# Tuning a minibinder against a HicB-like antitoxin

The target is a HicB-like antitoxin domain-containing protein from Paenibacillus, possibly a single domain of it.

Target sequence: MSKDIEYYMNLPYTIEITKRNDGDGIYYFARVEELSGCHTDAPTIAEVIAELEEIQRDYLEIKLESGAEIIEPNEDLPSGQIPLRMPKTMHKQLLNAAKKEGVSANQFAVVHLAQALGIPGNTVGEKLKL

Starting 78-residue binder: DKFLEIRMPKEHVEKLKKALKMKPKGHFYVYSSKDLLIYASRSRDREDGYLEIYVVPMGDMTPESAEELIRKAIAKAQ

Modelled complex:
Amino acid sequence: MSKDIEYYMNLPYTIEITKRNDGDGIYYFARVEELSGCHTDAPTIAEVIAELEEIQRDYLEIKLESGAEIIEPNEDLPSGQIPLRMPKTMHKQLLNAAKKEGVSANQFAVVHLAQALGIPGNTVGEKLKL
Amino acid sequence: DKFLEIRMPKEHVEKLKKALKMKPKGHFYVYSSKDLLIYASRSRDREDGYLEIYVVPMGDMTPESAEELIRKAIAKAQ
Repeated sequence: MSKDIEYYMNLPYTIEITKRNDGDGIYYFARVEELSGCHTDAPTIAEVIAELEEIQRDYLEIKLESGAEIIEPNEDLPSGQIPLRMPKTMHKQLLNAAKKEGVSANQFAVVHLAQALGIPGNTVGEKLKL
Repeated sequence: DKFLEIRMPKEHVEKLKKALKMKPKGHFYVYSSKDLLIYASRSRDREDGYLEIYVVPMGDMTPESAEELIRKAIAKAQ
């Protein structure tokens, strides 16, 4: 049987919810960690959870229709998320370097970690001055 | 998996959407062909913000070719 939308919707993907307080006030950001671009925000936890489910379904439908690869969660693997601590000056340098390349700090770090680990092929936003 | 996450000003995303005739699909704008998938979230349409687009080369498309296609599409949109 081919894997359909309900197969993927029932996989144990990791959901992260973070309370944010910035220029837009207090809100909640939610993401599906294994699915790049599958995230949203909303004023309440109930809203962000409901919206994320809709977004996840749309995301998976797009991937299925296009034939693009869909990453599946693996319960025997680590989450892929670590709390990284660094000197404050290094953190500033990371933010500045990522900004110059037009990528998120996370994406900048992941690309360089992949290189250090000898992992081929994951090209992250190398030149984002378009 | 090969993909690009490109962070650009909202104005450039609008140019890209127009040039590639991206179609809304639920919470995303999508361009899809046999060798290239590009998608961007509709739900993050905030003033003055940067938006992420996700670019998935497939088949014979290289990341370099996909990036050049995007760059040309934005340059042509005026």

The site centres on a target helix, where Ile55, Tyr59 and Ile62 lie among charged residues, and the neighbouring Ser36–Asp41 stretch. All structures and binding outcomes here are computed estimates, not measurements.

Each mutant is compared with the parent, the best design so far. Residues belong to the binder unless identified as the target's.

## S41L

What does leucine do in place of strand 4's serine?

Prediction: The modelled interface improves, and this mutant becomes the parent. Ser41 has no stable contact, whereas Leu41 rests against target His39 and Ile55, probably filling a hydrophobic gap. Elsewhere, Glu5 gains backbone hydrogen bonds with target Glu126 and Leu128, while Arg46 loses its salt bridge to target Asp24.

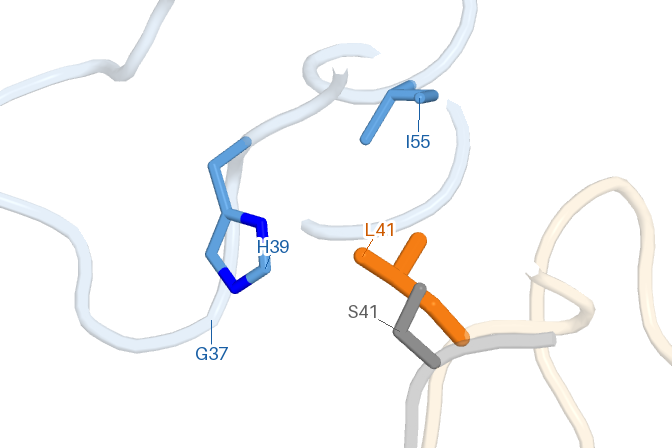
S41L is shown with the old side chain gray, the new one orange, and target Gly37, His39 and Ile55 blue. The close-ups each come from a single predicted structure, whose polar contacts are dashed; only those that persist from model to model count as bonds in the text.

## G26L

How does leucine fare at this loop glycine?

Prediction: Predicted affinity decreases sharply. Gly26 only grazes target Asp58, and the mutant cannot be reliably placed. The loop may need glycine's small size or backbone freedom.

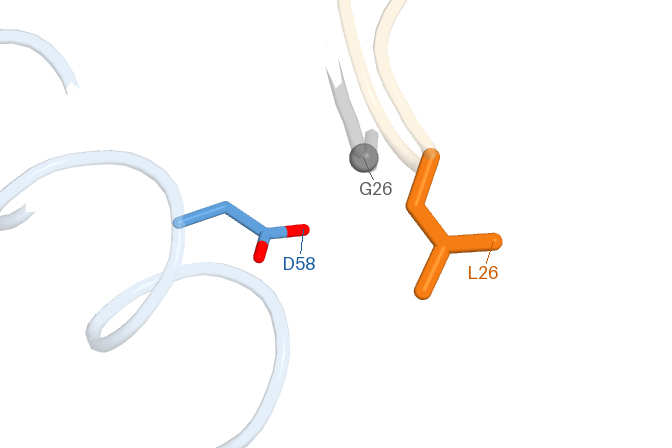
G26L is overlaid on the parent's pose beside target Asp58.

## F3Y+E47M+Y54T

What follows from changing two strand aromatics and a loop glutamate?

Prediction: These swaps are expected to hurt. Tyr54 lies against target Ser36 and Gly37, which the shorter threonine scarcely reaches. Tyr3 keeps target Ser36 but loses Gly125 and Glu126, while Met47 meets target Gly23. Lost packing may be responsible, though no swap is isolated.

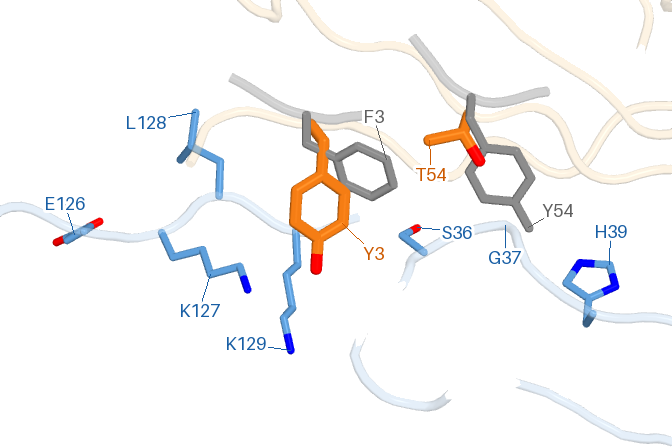
F3Y+Y54T appears with target Ser36, Gly37, His39 and Glu126–Lys129.

## S32R

What does arginine bring to strand 3?

Prediction: Predicted affinity is essentially unchanged. Ser32 brushes target Ser66; Arg32 presses against it and forms a salt bridge with target Glu65. Arg7 loses backbone bonds to the target's tail, perhaps cancelling the gain. The parent stays.

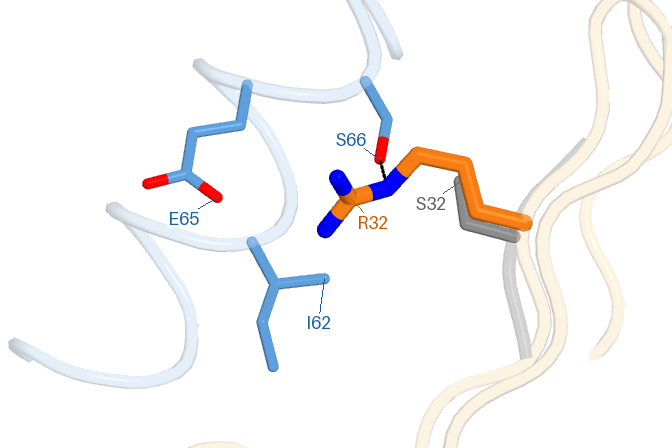
S32R is shown with target Ile62, Glu65 and Ser66.

## H27F+L37K+R71L

How do these loop, strand and helix swaps combine?

Prediction: The modelled interface deteriorates badly, leaving no dependable binding arrangement. Phenylalanine cannot reproduce His27's side-chain hydrogen bond to target Asp58, and lysine puts charge where Leu37 meets target Ile62, Lys63 and Ser66. Either could matter; Arg71 only skims target Leu130.

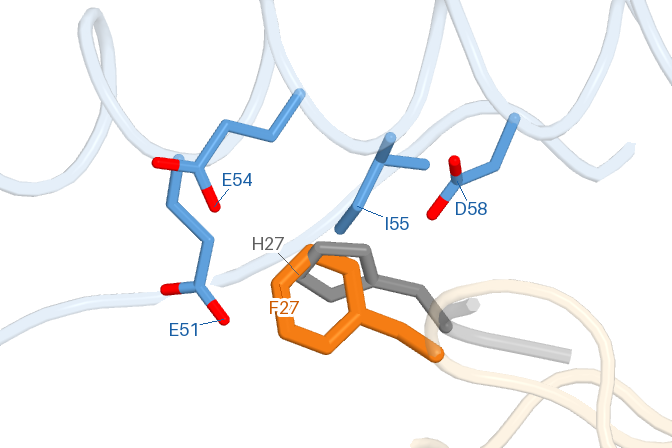
H27F is overlaid on the parent's pose near target Glu54, Ile55 and Asp58.

## V30A+L37F+Y39T

What happens when side chains on strands 3 and 4 are resized?

Prediction: Predicted affinity decreases greatly, and the binder's position becomes uncertain. In the parent, these residues together cover target Tyr59, Ile62, Lys63 and Ser66, and Tyr39 hydrogen-bonds to the target's Ser36 backbone. The swaps probably spoil that fit.

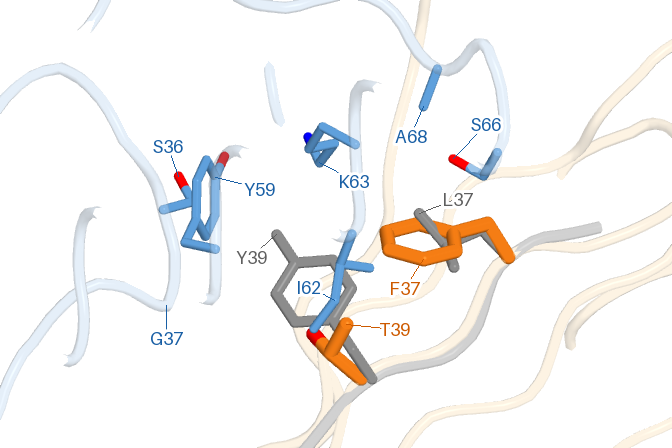
L37F+Y39T is overlaid on the parent's pose near target Ser36, Tyr59, Ile62 and Lys63.

## E5K+L37E+E47R

What comes of two charge reversals and an acid on strand 4?

Prediction: The combination is expected to hurt severely, and no convincing complex emerges. Lysine cannot keep Glu5's salt bridge to target Lys127, and glutamate seems a poor substitute for Leu37's hydrophobic packing. Any relief of Glu47's repulsion from target Asp22 fails to compensate.

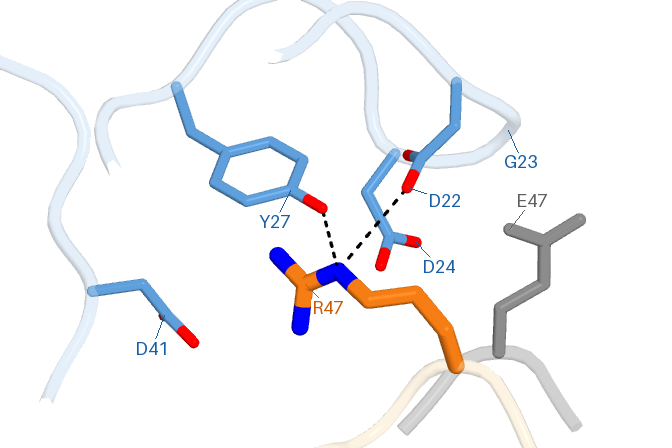
E47R appears with target Asp22, Gly23 and Asp24.

## K25R+R46K+M58D

How does exchanging basic residues and adding a loop aspartate play out?

Prediction: The modelled interface deteriorates. Arg25 adds a salt bridge to target Glu61, but Asp58 loses methionine's packing against target Ala68. Position 46 remains marginal, and Arg44 switches from target Asp41 to Glu51. The losses apparently outweigh the new pairings.

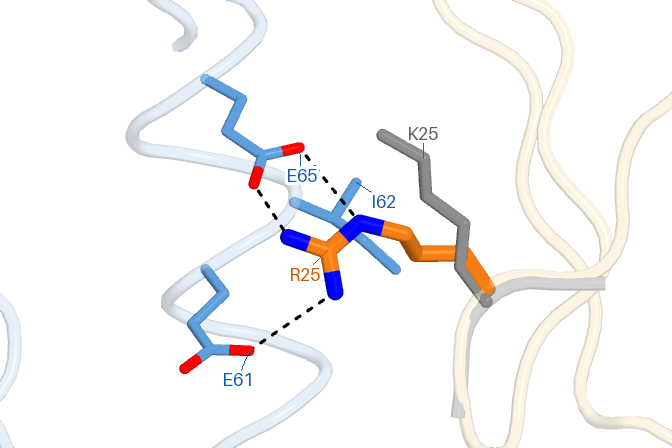
K25R is shown with target Glu61, Ile62 and Glu65.

## M8L+F28Y+G49P

What do a strand 1 leucine, strand 3 tyrosine and loop proline do together?

Prediction: Predicted affinity increases, and all three swaps carry forward. Tyr28 keeps phenylalanine's contacts with target Ile55, Asp58, Tyr59 and Ile62, adding a hydrogen bond to the target's Gly37 backbone. That plausibly helps, though it is not tested alone. Position 8 stays peripheral, position 49 makes no lasting contact, and Glu5 loses backbone bonds to the target's tail.

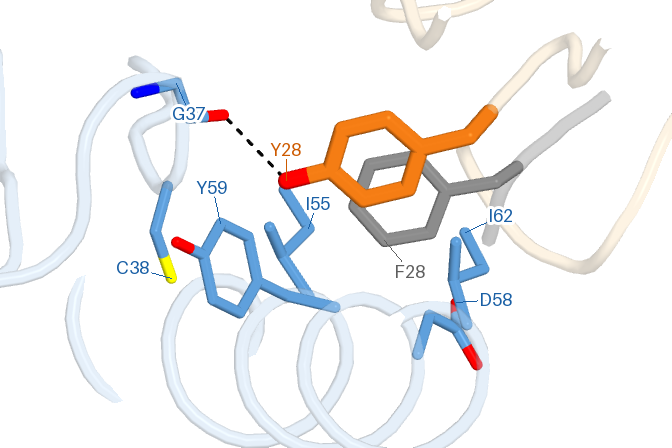
F28Y appears with target Gly37, Ile55, Tyr59 and Ile62.

## K25E+Y28Q+M58V

What if these three target-facing residues change together?

Prediction: The modelled interface deteriorates drastically, with no trustworthy placement. Glu25 would face target Glu61 and Glu65, formerly lysine's salt-bridge partners, while Gln28 lacks tyrosine's ring. Repulsion and lost packing are likely causes, and valine may also miss target Ala68.

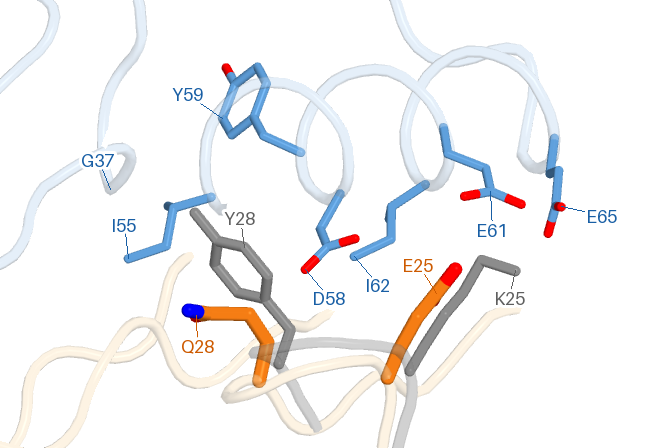
K25E+Y28Q is overlaid on the parent's pose near target Tyr59, Glu61 and Glu65.

## L8Q+L37R+E47D

What results from making two strand leucines polar and shortening a loop acid?

Prediction: Predicted affinity decreases, and the binder sits differently. Arg37 gives up leucine's packing along the target helix, merely brushing its Glu65, and Gln8 loses a faint contact with target Leu130. Asp47 gains a salt bridge to target Arg20, apparently insufficient compensation.

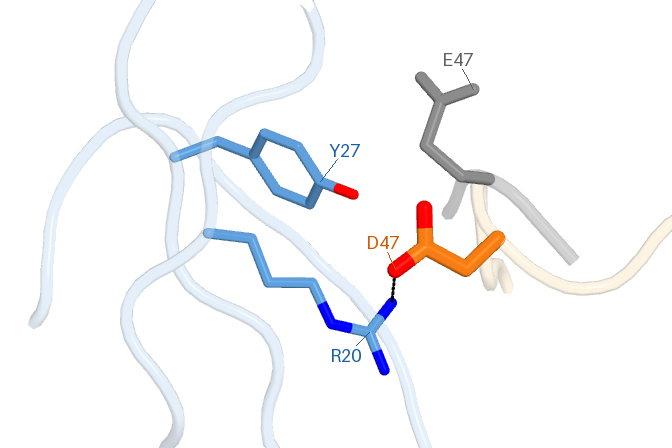
E47D appears near target Arg20 and Tyr27, with the parent overlaid on the new pose.

## L41Y

How does tyrosine compare with leucine on strand 4?

Prediction: This swap is expected to hurt greatly. Tyr41 keeps target Ile55 and hydrogen-bonds to target Thr40, but loses packing against target His39. Leucine's smaller, branched shape seems to fit better.

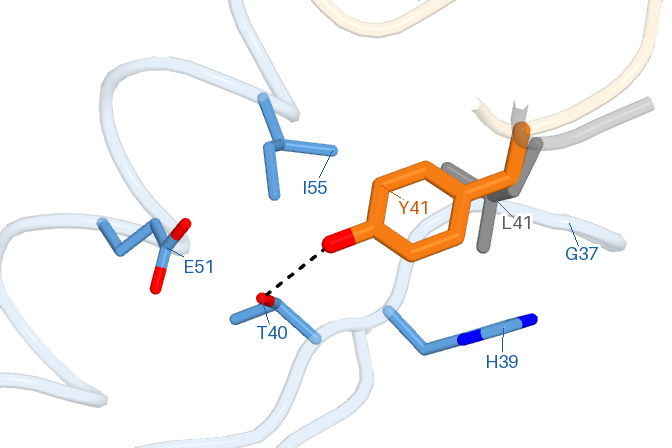
L41Y is shown with target His39, Thr40 and Ile55.

## K2N+Y28Q+Y50V

How does Gln28 fare alongside loop and strand 5 swaps?

Prediction: Predicted affinity decreases steeply, and the binding mode is unresolved. Lys2 hardly reaches target Asn122, while Tyr50 leans on target Lys99. Both Gln28 mutants fare poorly, suggesting that the ring's packing against the target helix matters, although neither isolates it.

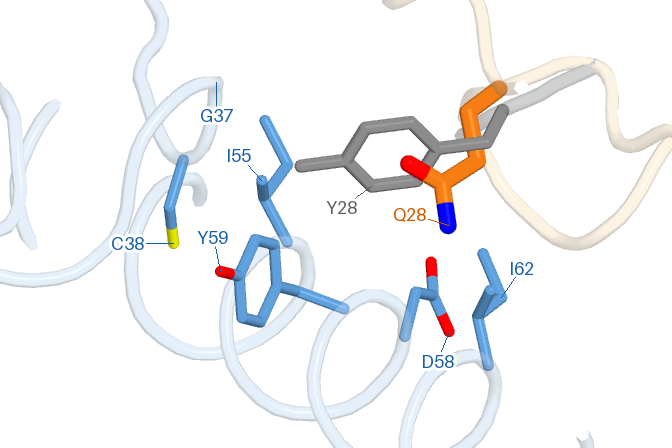
Y28Q is overlaid on the parent's pose near target Gly37, Ile55, Tyr59 and Ile62.

## F3K+L41F+V56A

What is the effect of altering strands 1, 4 and 5?

Prediction: The modelled interface deteriorates markedly, and the binder shifts. Lys3 trades packing against target Ser36 for likely repulsion from target Lys63. Ala56 loses a light contact with target Ala68. Phe41 retains target His39 and Ile55, so its share of the loss is unclear.

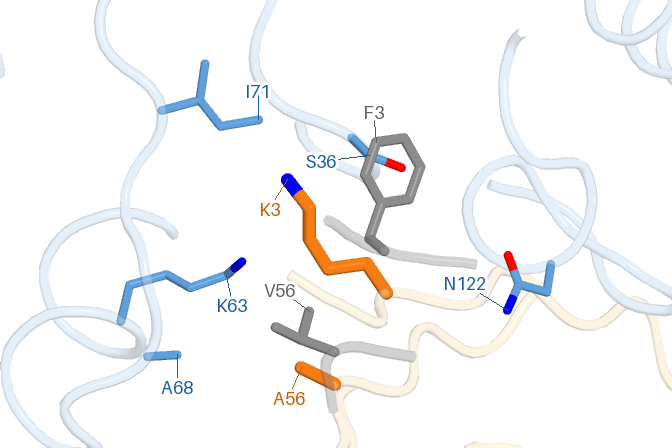
F3K+V56A appears with target Ser36, Lys63 and Ala68.

## R7E+V30Y+D45R

What follows when two charge reversals accompany a strand 3 tyrosine?

Prediction: These swaps are expected to help, and the mutant becomes the parent. Unlike Asp45, loop residue Arg45 engages the target, forming salt bridges with its Asp41 and Glu51 and lying along its Ala42 and Pro43. Tyr30 keeps target Ile62 and adds a hydrogen bond to target Glu65. Glu7 loses arginine's contacts with target Gly102 and Val103. Better pairing with the target's acids may explain the joint gain.

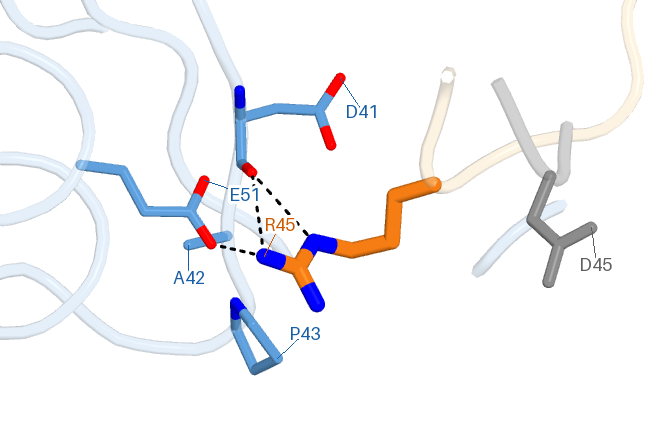
D45R appears near target Asp41–Pro43 and Glu51, with the previous parent overlaid on the new pose.

## D48R+V56D+E67V

What does redistributing charge across a loop, strand 5 and helix 2 do?

Prediction: The modelled interface holds about level, so the parent stays. Asp56 turns a glancing contact with target Lys63 into a salt bridge, Arg48 remains unengaged, and Val67 keeps target Leu130. The contacts do not clearly explain why nothing is gained.

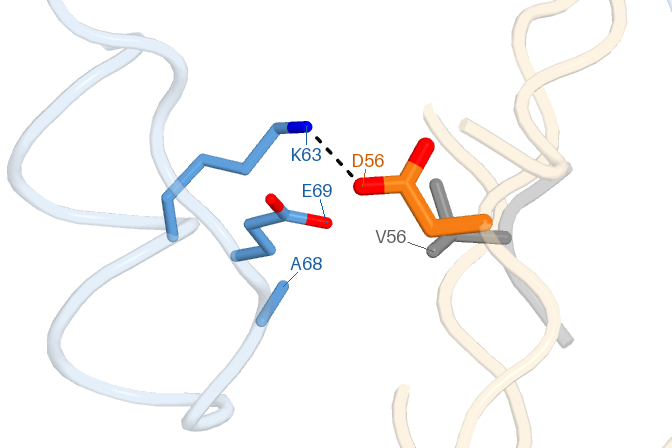
V56D is shown with target Lys63, Ala68 and Glu69.

## The resulting design

The best design carries R7E+M8L+F28Y+V30Y+S41L+D45R+G49P. Its interface is confidently modelled, with predicted affinity far above the start's.

Final sequence: DKFLEIELPKEHVEKLKKALKMKPKGHYYYYSSKDLLIYALRSRRREDPYLEIYVVPMGDMTPESAEELIRKAIAKAQ

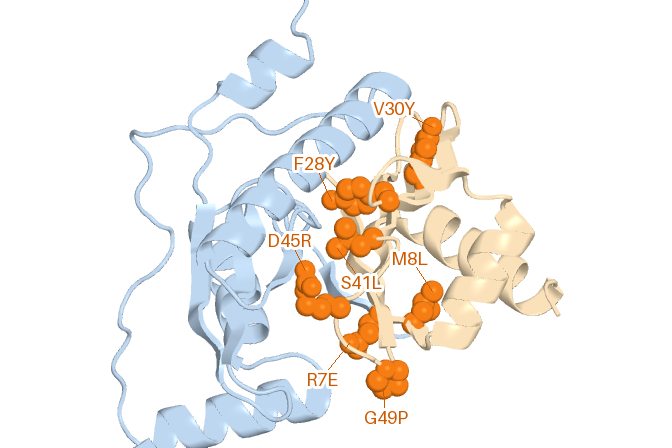
The final complex shows the target pale blue, the binder pale orange and the changed side chains as orange spheres.

## What this target wants

The predictions favor a hydrophobic sheet face against target Ile55, Tyr59 and Ile62: leucines at binder positions 37 and 41, and tyrosines at 28, 30 and 39 that both pack and hydrogen-bond. Aromatic Phe3 and Tyr54 cover the target's Ser36 loop. Around this core, Lys25, Arg45 and Arg46 pair with target acids, and His27 hydrogen-bonds to target Asp58.

Single swaps argue against leucine at 26 and tyrosine at 41. Combined swaps suggest, less firmly, avoiding charge at 37, acid at 25 or 58, and loss of the rings at 3, 28, 39 or 54. In these models, an extra salt bridge does not guarantee a gain; the favored designs add polar contacts while preserving the central packing.